Q: How does an antibody grip a site where long, charged arginines lie beside exposed aromatic rings and a partly greasy helix? That is the problem posed by the UPF0102 protein GLUCOINTEAF2_0202038 from Komagataeibacter.

The target is: MTQQDARPAQTGRQRRGRRAFSDGMAAERLAIADLQARGWRVLLHRARTRWGEVDIVALRAGCLMFAEIKARPSLLAAGEAIRPSQVARIMNAAQFLCAANPDWAYDSIRFDVGAVLPGNVVEWIPDAFRQY

The starting Fv is: VH: EVQLQQSGAEIVRSGASVKLSCAASGFSLEDLFMHWVKQRPEQGLEWIGWIDPSQPLRAYAPKFQGKATMTADTSSNTAYLQLSRLTSEDTAVYFCNGERETDDGFIFDYWGQGTTLTVSS VL: DVLMTQTPLSLPVSLGDQASISCRSSQSVLGGDGNSYLEWYLQKPGQSPKLLIYKASNRFSGVPDRFSGSGSGTDFTLKISRVEAEDLGVYYCFQSMQLPFTFGGGTKLEIK

This is the structural model for those sequences.
Amino acid sequence: MTQQDARPAQTGRQRRGRRAFSDGMAAERLAIADLQARGWRVLLHRARTRWGEVDIVALRAGCLMFAEIKARPSLLAAGEAIRPSQVARIMNAAQFLCAANPDWAYDSIRFDVGAVLPGNVVEWIPDAFRQY
Amino acid sequence: EVQLQQSGAEIVRSGASVKLSCAASGFSLEDLFMHWVKQRPEQGLEWIGWIDPSQPLRAYAPKFQGKATMTADTSSNTAYLQLSRLTSEDTAVYFCNGERETDDGFIFDYWGQGTTLTVSS
Amino acid sequence: DVLMTQTPLSLPVSLGDQASISCRSSQSVLGGDGNSYLEWYLQKPGQSPKLLIYKASNRFSGVPDRFSGSGSGTDFTLKISRVEAEDLGVYYCFQSMQLPFTFGGGTKLEIK
Repeated sequence: MTQQDARPAQTGRQRRGRRAFSDGMAAERLAIADLQARGWRVLLHRARTRWGEVDIVALRAGCLMFAEIKARPSLLAAGEAIRPSQVARIMNAAQFLCAANPDWAYDSIRFDVGAVLPGNVVEWIPDAFRQY
Repeated sequence: EVQLQQSGAEIVRSGASVKLSCAASGFSLEDLFMHWVKQRPEQGLEWIGWIDPSQPLRAYAPKFQGKATMTADTSSNTAYLQLSRLTSEDTAVYFCNGERETDDGFIFDYWGQGTTLTVSS
Repeated sequence: DVLMTQTPLSLPVSLGDQASISCRSSQSVLGGDGNSYLEWYLQKPGQSPKLLIYKASNRFSGVPDRFSGSGSGTDFTLKISRVEAEDLGVYYCFQSMQLPFTFGGGTKLEIK
């Protein structure tokens, strides 16, 4: 039985950041590559706000997209993971990020979910937060 | 112990620039959002802006656009506030203020001791 | 910008009195998550501001339970149930919902 743990206590942000990096970075890198292949310019990755992180902010043809990346067994499961509190969080974060980056040139804003499925397949639920 | 230690008092000529510092000890600057606050006696506290040292993302109050420049150097664990084209309106105490994530949300619980800036004619 | 109006500007008290300070915002500081992003600070002469209350009603660690915050949206109140000498100073409300973040004008709690 190991009684380990001489490490100094870390802040909650340090622990969450390190765990999120190791758990979700591969899925997010796949999603970024897929967006770039579709002509999106990725503006931010893991953008911190007081309402949490926004996984991806990207721009294409005047559309500014805020995306959450979910690794799930199916597209249906990724869509079912969207919660009303997550909707409110991402909308607050988007308003803040737009105000902090007034030089972003866009005509519209969209909130998408990127699903990373088995076999490293990336599929998208565009405008996924509208139904809330 | 977590501390934000600010640079010492400055007396600077009108028209010049100054760079104020806020050094973190006991934690990584990357774990905070860093805010800067100005205090003149008659006007109370004014929010200057906010910087995320972990990613180059920042915002300024409109009054300080073009006046203030916030930067951070994570290798020295120090945040900076540069003020340009100084006038008597810039004479004030300047505070750095750390906002950190806790289980209860984001909290503005770390304050530097303040740096007094005096702008001479 | 969100204008934060504090009343009164000066609040003379005797030690042991209850004190009540009001803060009104010109726009709602209620987030979509249901929290009001309003903080209260105390600043004593020659010192940095110190956090008392966050998210309108949550007492920061180490703050005595005689301090309480209430309100939501646009109208907020800080109460001190029994004023002690260490409570004297200037109280500021602060909204952290909308850029630019803004302070109230301050309320000086002082001895009659």

A: It has to accommodate charge, polar groups and hydrophobic surface together. All structures and binding outcomes here are predictions, with no measurements behind them. Numbering runs sequentially along each chain; binder residues carry VH or VL, and unlabelled residues are the target's.

Q: VL Leu99 rests against Phe96 and Ala99 on the target helix. What's VL L99Y likely to do to binding?

A: Likely diminish it. No reliable pose emerges, perhaps because tyrosine is too bulky for that patch. The starting design remains the current lead.

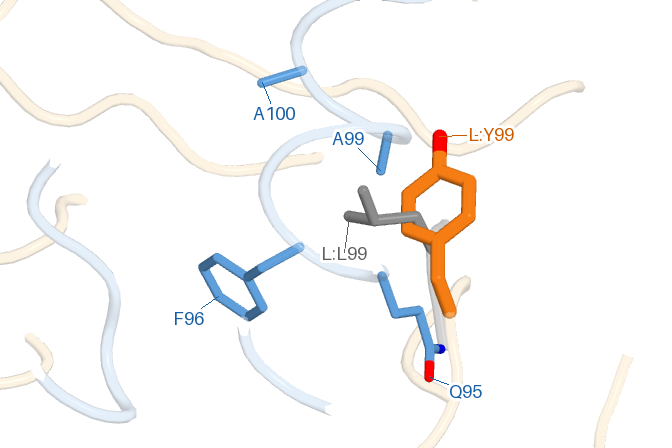
VL L99Y near Phe96 and Ala99, with the old side chain gray, the new one orange and target residues blue. Only one of the repeated predictions is pictured each time, with dashes for its possible hydrogen bonds; the text follows the consensus of the predictions, so the two can differ.

Q: VH Asp31 grazes Arg48, VH Phe108 leans on Arg50, and VL Phe101 brushes Arg50 and Phe96. Do VH D31S, VH F108S and VL F101P improve binding, or are they a liability?

A: They're a predicted liability, leaving the pose uncertain. Removing two rings near Arg50 may hollow out the interface, though no single mutation can be blamed.

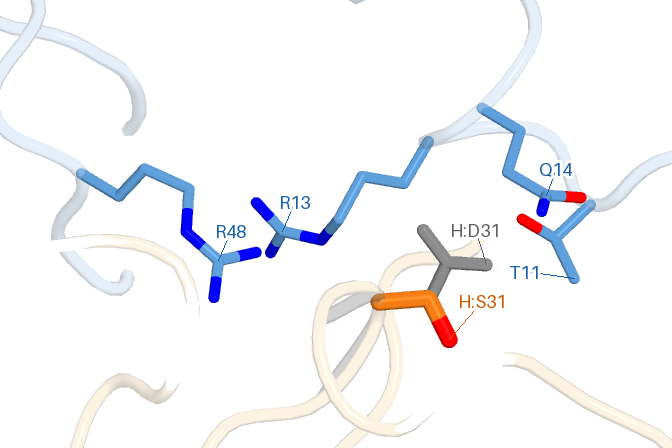
VH D31S laid onto the earlier pose, near Arg13 and Arg48.

Q: VH Phe33 lies along Arg48, Thr49 and Arg50, and VH Phe106 meets Arg50. What do VH F33I and VH F106T do to binding?

A: They weaken predicted binding, and the candidate has no dependable pose. Flat rings suit arginine's planar, charged tip, and branched side chains probably substitute poorly.

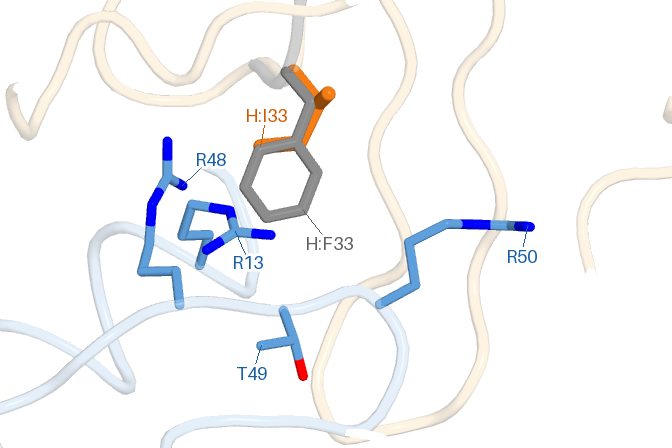
VH F33I laid onto the earlier pose, beside Arg48, Thr49 and Arg50.

Q: Back to VH Phe108, against Arg50. What's VH F108M likely to do?

A: Likely enhance binding, so this becomes the current lead. Methionine only grazes Arg50, but VH Gln55 gains a hydrogen bond to the Arg48 backbone, and the VL Gly32 backbone gains one to Asn92. A flexible side chain may let the surrounding loops settle better.

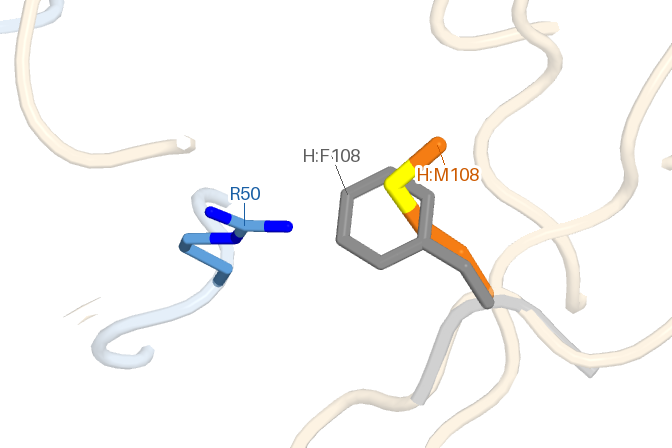
VH F108M near Arg50, with the old binder laid onto the new pose.

Q: VH Glu99 forms a salt bridge with Arg50, while VH Asp104 has no lasting contact. Do VH E99Y and VH D104L help, or are they a liability?

A: They're a large predicted liability, with no trustworthy pose. Losing Arg50's countercharge is the plausible cause, although the mutations come only as a pair.

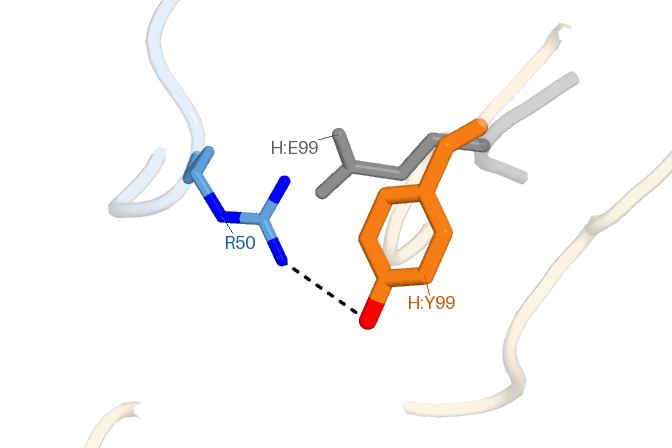
VH E99Y beside Arg50.

Q: VL Gly32 bonds to Asn92 through its backbone, and VL Gln98 just reaches Gln95. What do VL G32R and VL Q98H do to binding?

A: They greatly strengthen it in the prediction, giving a new current lead. VL Arg32 keeps the backbone bond and settles against Ala88 and Met91, while VL His98 hydrogen-bonds to Gln95. Both engage more of the helix, so they may share the credit.

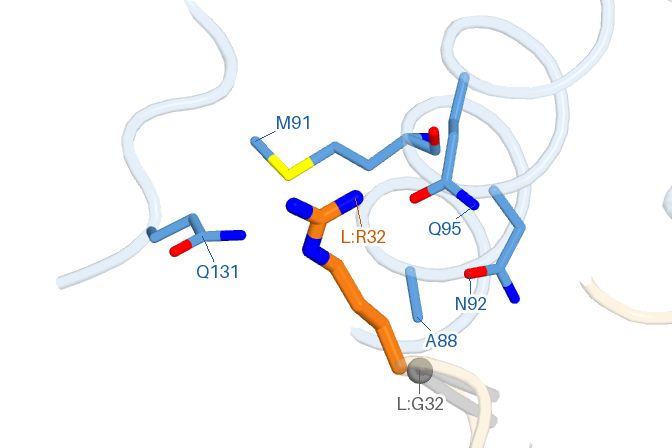
VL G32R beside Ala88, Met91 and Asn92.

Q: That arginine now covers Ala88 and Met91, VH Phe106 meets Arg50, and VL Met97 touches Trp51. What are VH F106Y, VL R32F and VL M97L likely to do?

A: Likely enhance binding, and all three enter the current lead. VH Tyr106 and VL Leu97 keep their partners. VL Phe32 retains the earlier contacts and also lies against Asn92, while VH Gln55 now nestles against Arg48. A ring may suit the greasy helix patch better than a charge, but its contribution isn't isolated.

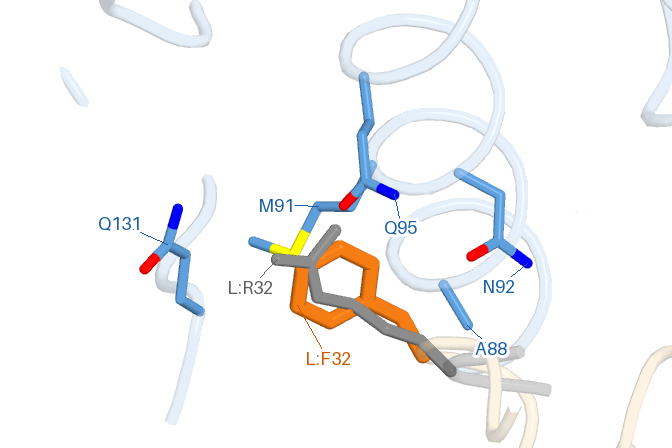
VL R32F beside Ala88, Met91 and Asn92.

Q: VH Leu32 bonds to Arg48 through its backbone, and VL Ser96 bonds to Arg50 through both backbone and side chain. Do VH L32Q and VL S96G improve binding, or are they a liability?

A: A predicted liability. The backbone bonds survive, but the hydroxyl's bond disappears, VH Tyr106 leaves Arg50, and VH Arg100 approaches the like-charged Arg48. These changes apparently outweigh a new salt bridge from VL Glu39 to Arg50 and contact between VH Leu57 and Leu97.

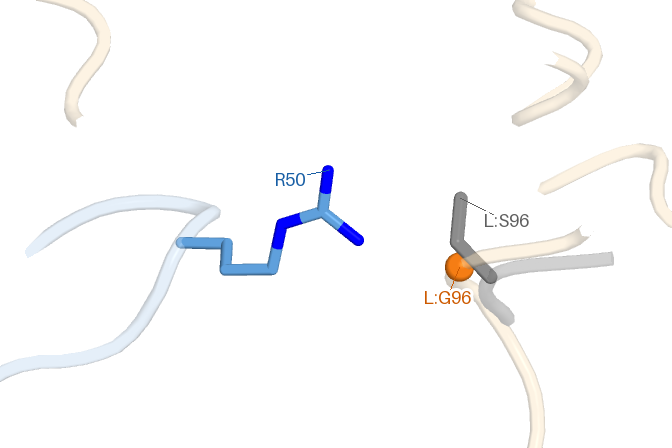
VL S96G beside Arg50.

Q: VH Trp50 sits against Phe96. What does VH W50M do together with VL S96R, which replaces that same Arg50-bonding serine?

A: The pair weakens modelled binding. Methionine still meets Phe96, but VL Arg96 keeps only the backbone bond and brings positive charge near Arg50, probably repelling it. The pose shifts: VH Ala59 loses Ala100 and VL Phe101 loses Phe96, while VH Leu57 gains Phe96 and VH Glu99 presses against Arg50.

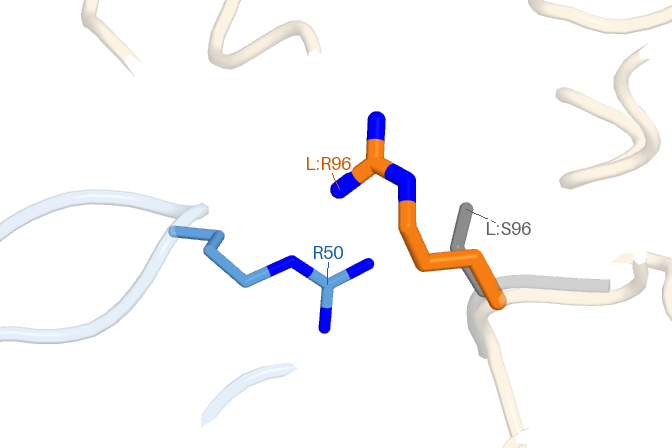
VL S96R beside Arg50.

Q: VH Arg58 skims Ala100. What's VH R58K likely to do?

A: Likely nothing, so the current lead stays. The pose moves, but lysine preserves the charge and the marginal contact.

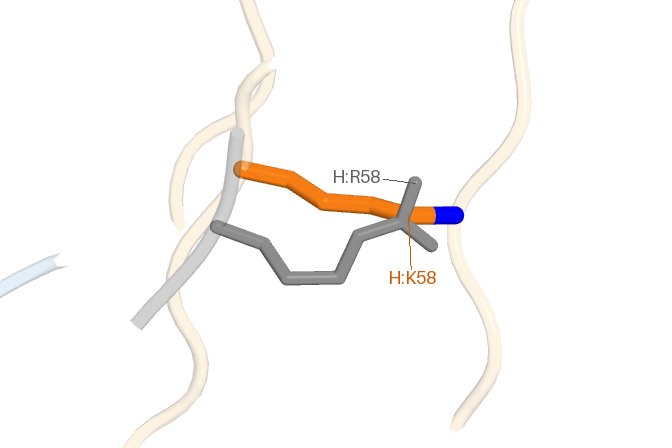
VH R58K, with no target residue close enough to draw.

Q: VH Glu30 bonds to Arg48 through its backbone. Does VH E30A improve binding, or is it a liability?

A: Neither; it's predicted to be neutral and isn't kept. The bond survives a shift in pose, presumably because it needs no particular side chain.

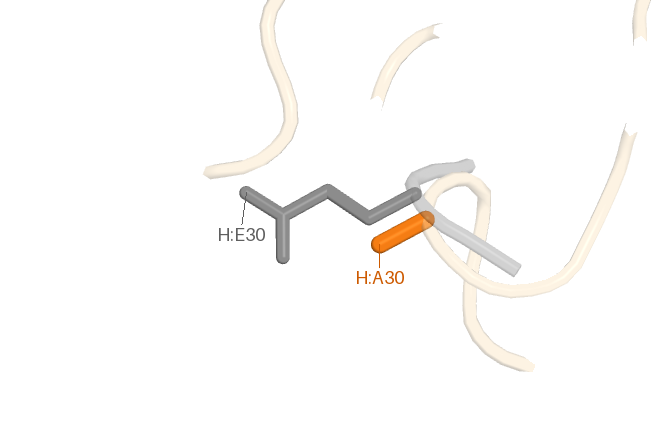
VH E30A, with no target residue within drawing range.

Q: VL Leu30 has no stable target contact. What does VL L30Q do alongside VH E30A?

A: Nothing notable; predicted binding holds steady, and the current lead stands. VL Gln30 finds no lasting partner either, and the backbone bond to Arg48 persists.

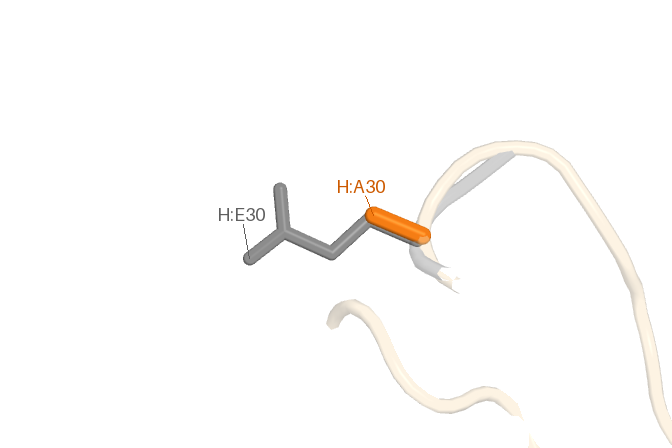
VH E30A in the paired candidate, with no target residue near enough to show.

Q: VH Phe33 spans Arg48 to Arg50, VL Phe32 covers Ala88, Met91 and Asn92, and VL Tyr37 both hydrogen-bonds to Trp51 and rests against it. What are VH F33Y, VL F32D and VL Y37S likely to do?

A: Likely diminish binding sharply. No credible pose remains. Aspartate is a poor match for a greasy patch, and serine offers Trp51 little surface, but the causes can't be separated.

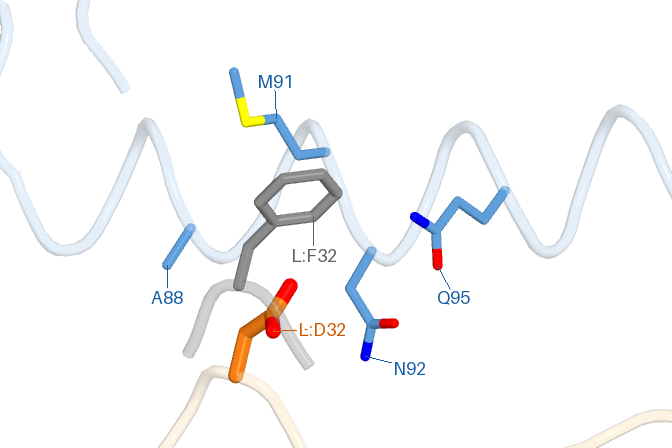
VL F32D near Ala88, Met91 and Asn92.

Q: Does VH F33Y help when paired with VH R58L, at the edge by Ala100, or is that a liability?

A: It's a severe predicted liability. VH Tyr33 bonds to the Arg48 backbone and still touches Arg48 and Thr49, but loses Arg50. The pose shifts, costing VH Ser54 its bond to Arg48 and VH Gln55 its packing there. VH Leu58 stays marginal, so the added hydroxyl is the likelier culprit, though it is never tested alone.

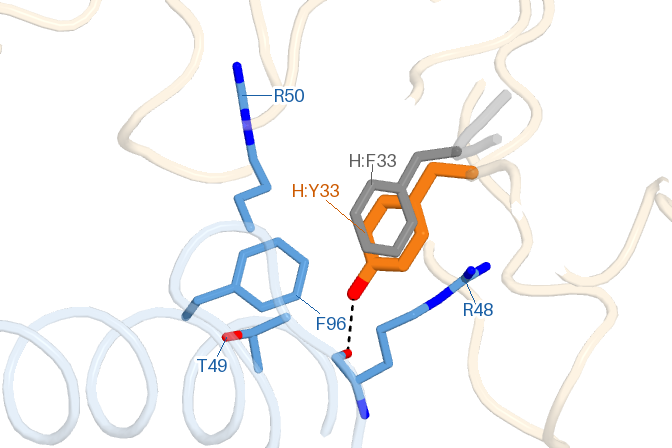
VH F33Y near Arg48, Thr49, Arg50 and Phe96.

Q: VH Tyr106 and VL Ser96 both engage Arg50, and VL Asp33 hydrogen-bonds to Asn92. What do VH Y106S, VL D33E and VL S96A do?

A: They weaken predicted binding. VL Glu33 keeps its bond, but VH Ser106 loses touch with the target and VL Ala96 bonds only through its backbone. In the shifted pose, VH Leu57 reaches Leu97 and VH Arg100 nears Arg48. Poorer support for Arg50 probably matters most.

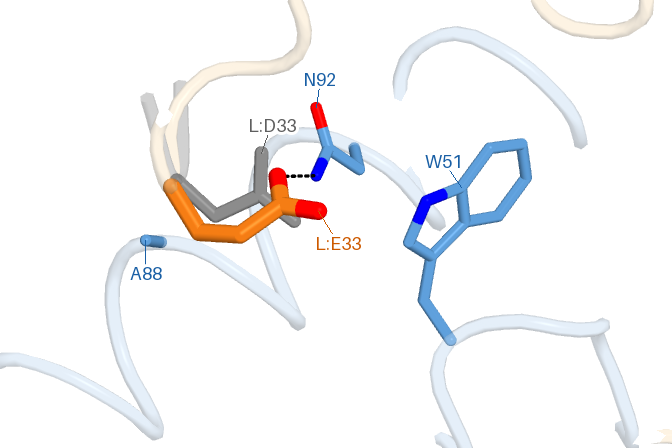
VL D33E near Trp51, Ala88 and Asn92.

Q: VH Gln55 lies against Arg48 and bonds to its backbone, while VL Ser36 has no regular partner. What are VH Q55K and VL S36N likely to do?

A: Likely nothing, and neither is kept. The pose shifts, VH Lys55 merely brushes His45 and Arg46, and VL Asn36 stays unengaged. New packing between VH Asp52 and Arg48 may offset the loss.

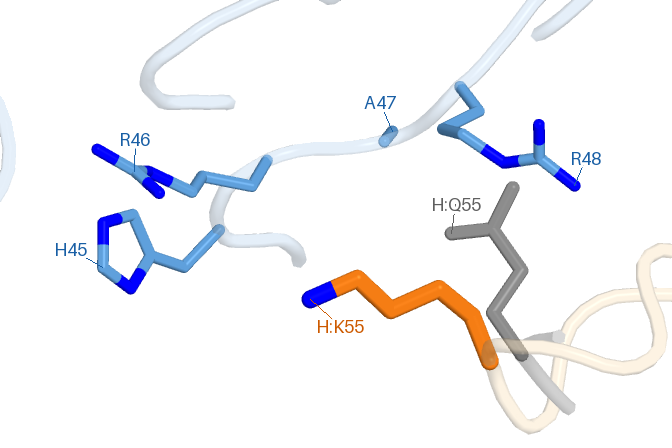
VH Q55K near His45, Arg46, Ala47 and Arg48.

Q: Which candidate comes out best?

A: The one carrying VH F106Y and F108M with VL G32F, M97L and Q98H. It has a confidently modelled interface and is predicted to bind far better than the start.

Its sequence is: VH: EVQLQQSGAEIVRSGASVKLSCAASGFSLEDLFMHWVKQRPEQGLEWIGWIDPSQPLRAYAPKFQGKATMTADTSSNTAYLQLSRLTSEDTAVYFCNGERETDDGYIMDYWGQGTTLTVSS VL: DVLMTQTPLSLPVSLGDQASISCRSSQSVLGFDGNSYLEWYLQKPGQSPKLLIYKASNRFSGVPDRFSGSGSGTDFTLKISRVEAEDLGVYYCFQSLHLPFTFGGGTKLEIK

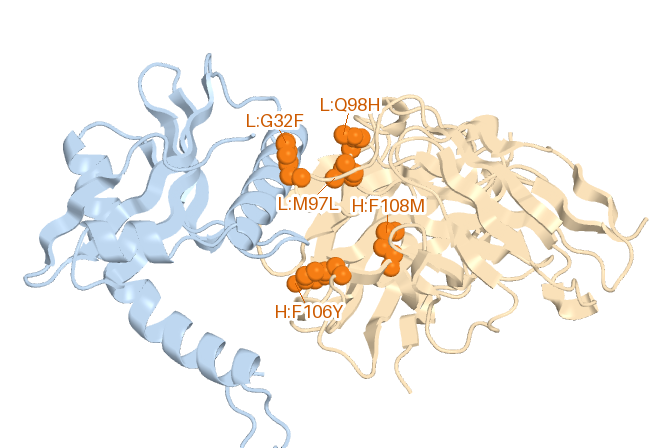
The final complex, with the target pale blue, the binder pale orange and side chains that differ from the start as orange spheres.

Q: What does this target want from a binder?

A: Around Arg50, the predictions favor an acid, rings and a small hydroxyl: VH Glu99, VH Phe33, VH Tyr106, VL Phe101 and VL Ser96, with flexible VH Met108 nearby. Arg48 takes a salt bridge from VH Asp52 and hydrogen bonds from VH Ser54 and the neighboring backbone. Trp51 pairs with aromatic VL Tyr37 and aliphatic VL Leu97.

Along the helix, they favor hydrophobic cover from VL Phe32, VL Leu99 and VH Trp50, with VL Asp33 and VL His98 bonding to Asn92 and Gln95. VH positions 30 and 58 tolerate at least some substitution.

Avoid tyrosine at VL position 99. On the weaker evidence of combined mutations, also avoid replacing VH Phe33, even with tyrosine, and avoid stripping Arg50 of its acid or hydroxyl, shrinking the rings around it, or crowding it with positive charge.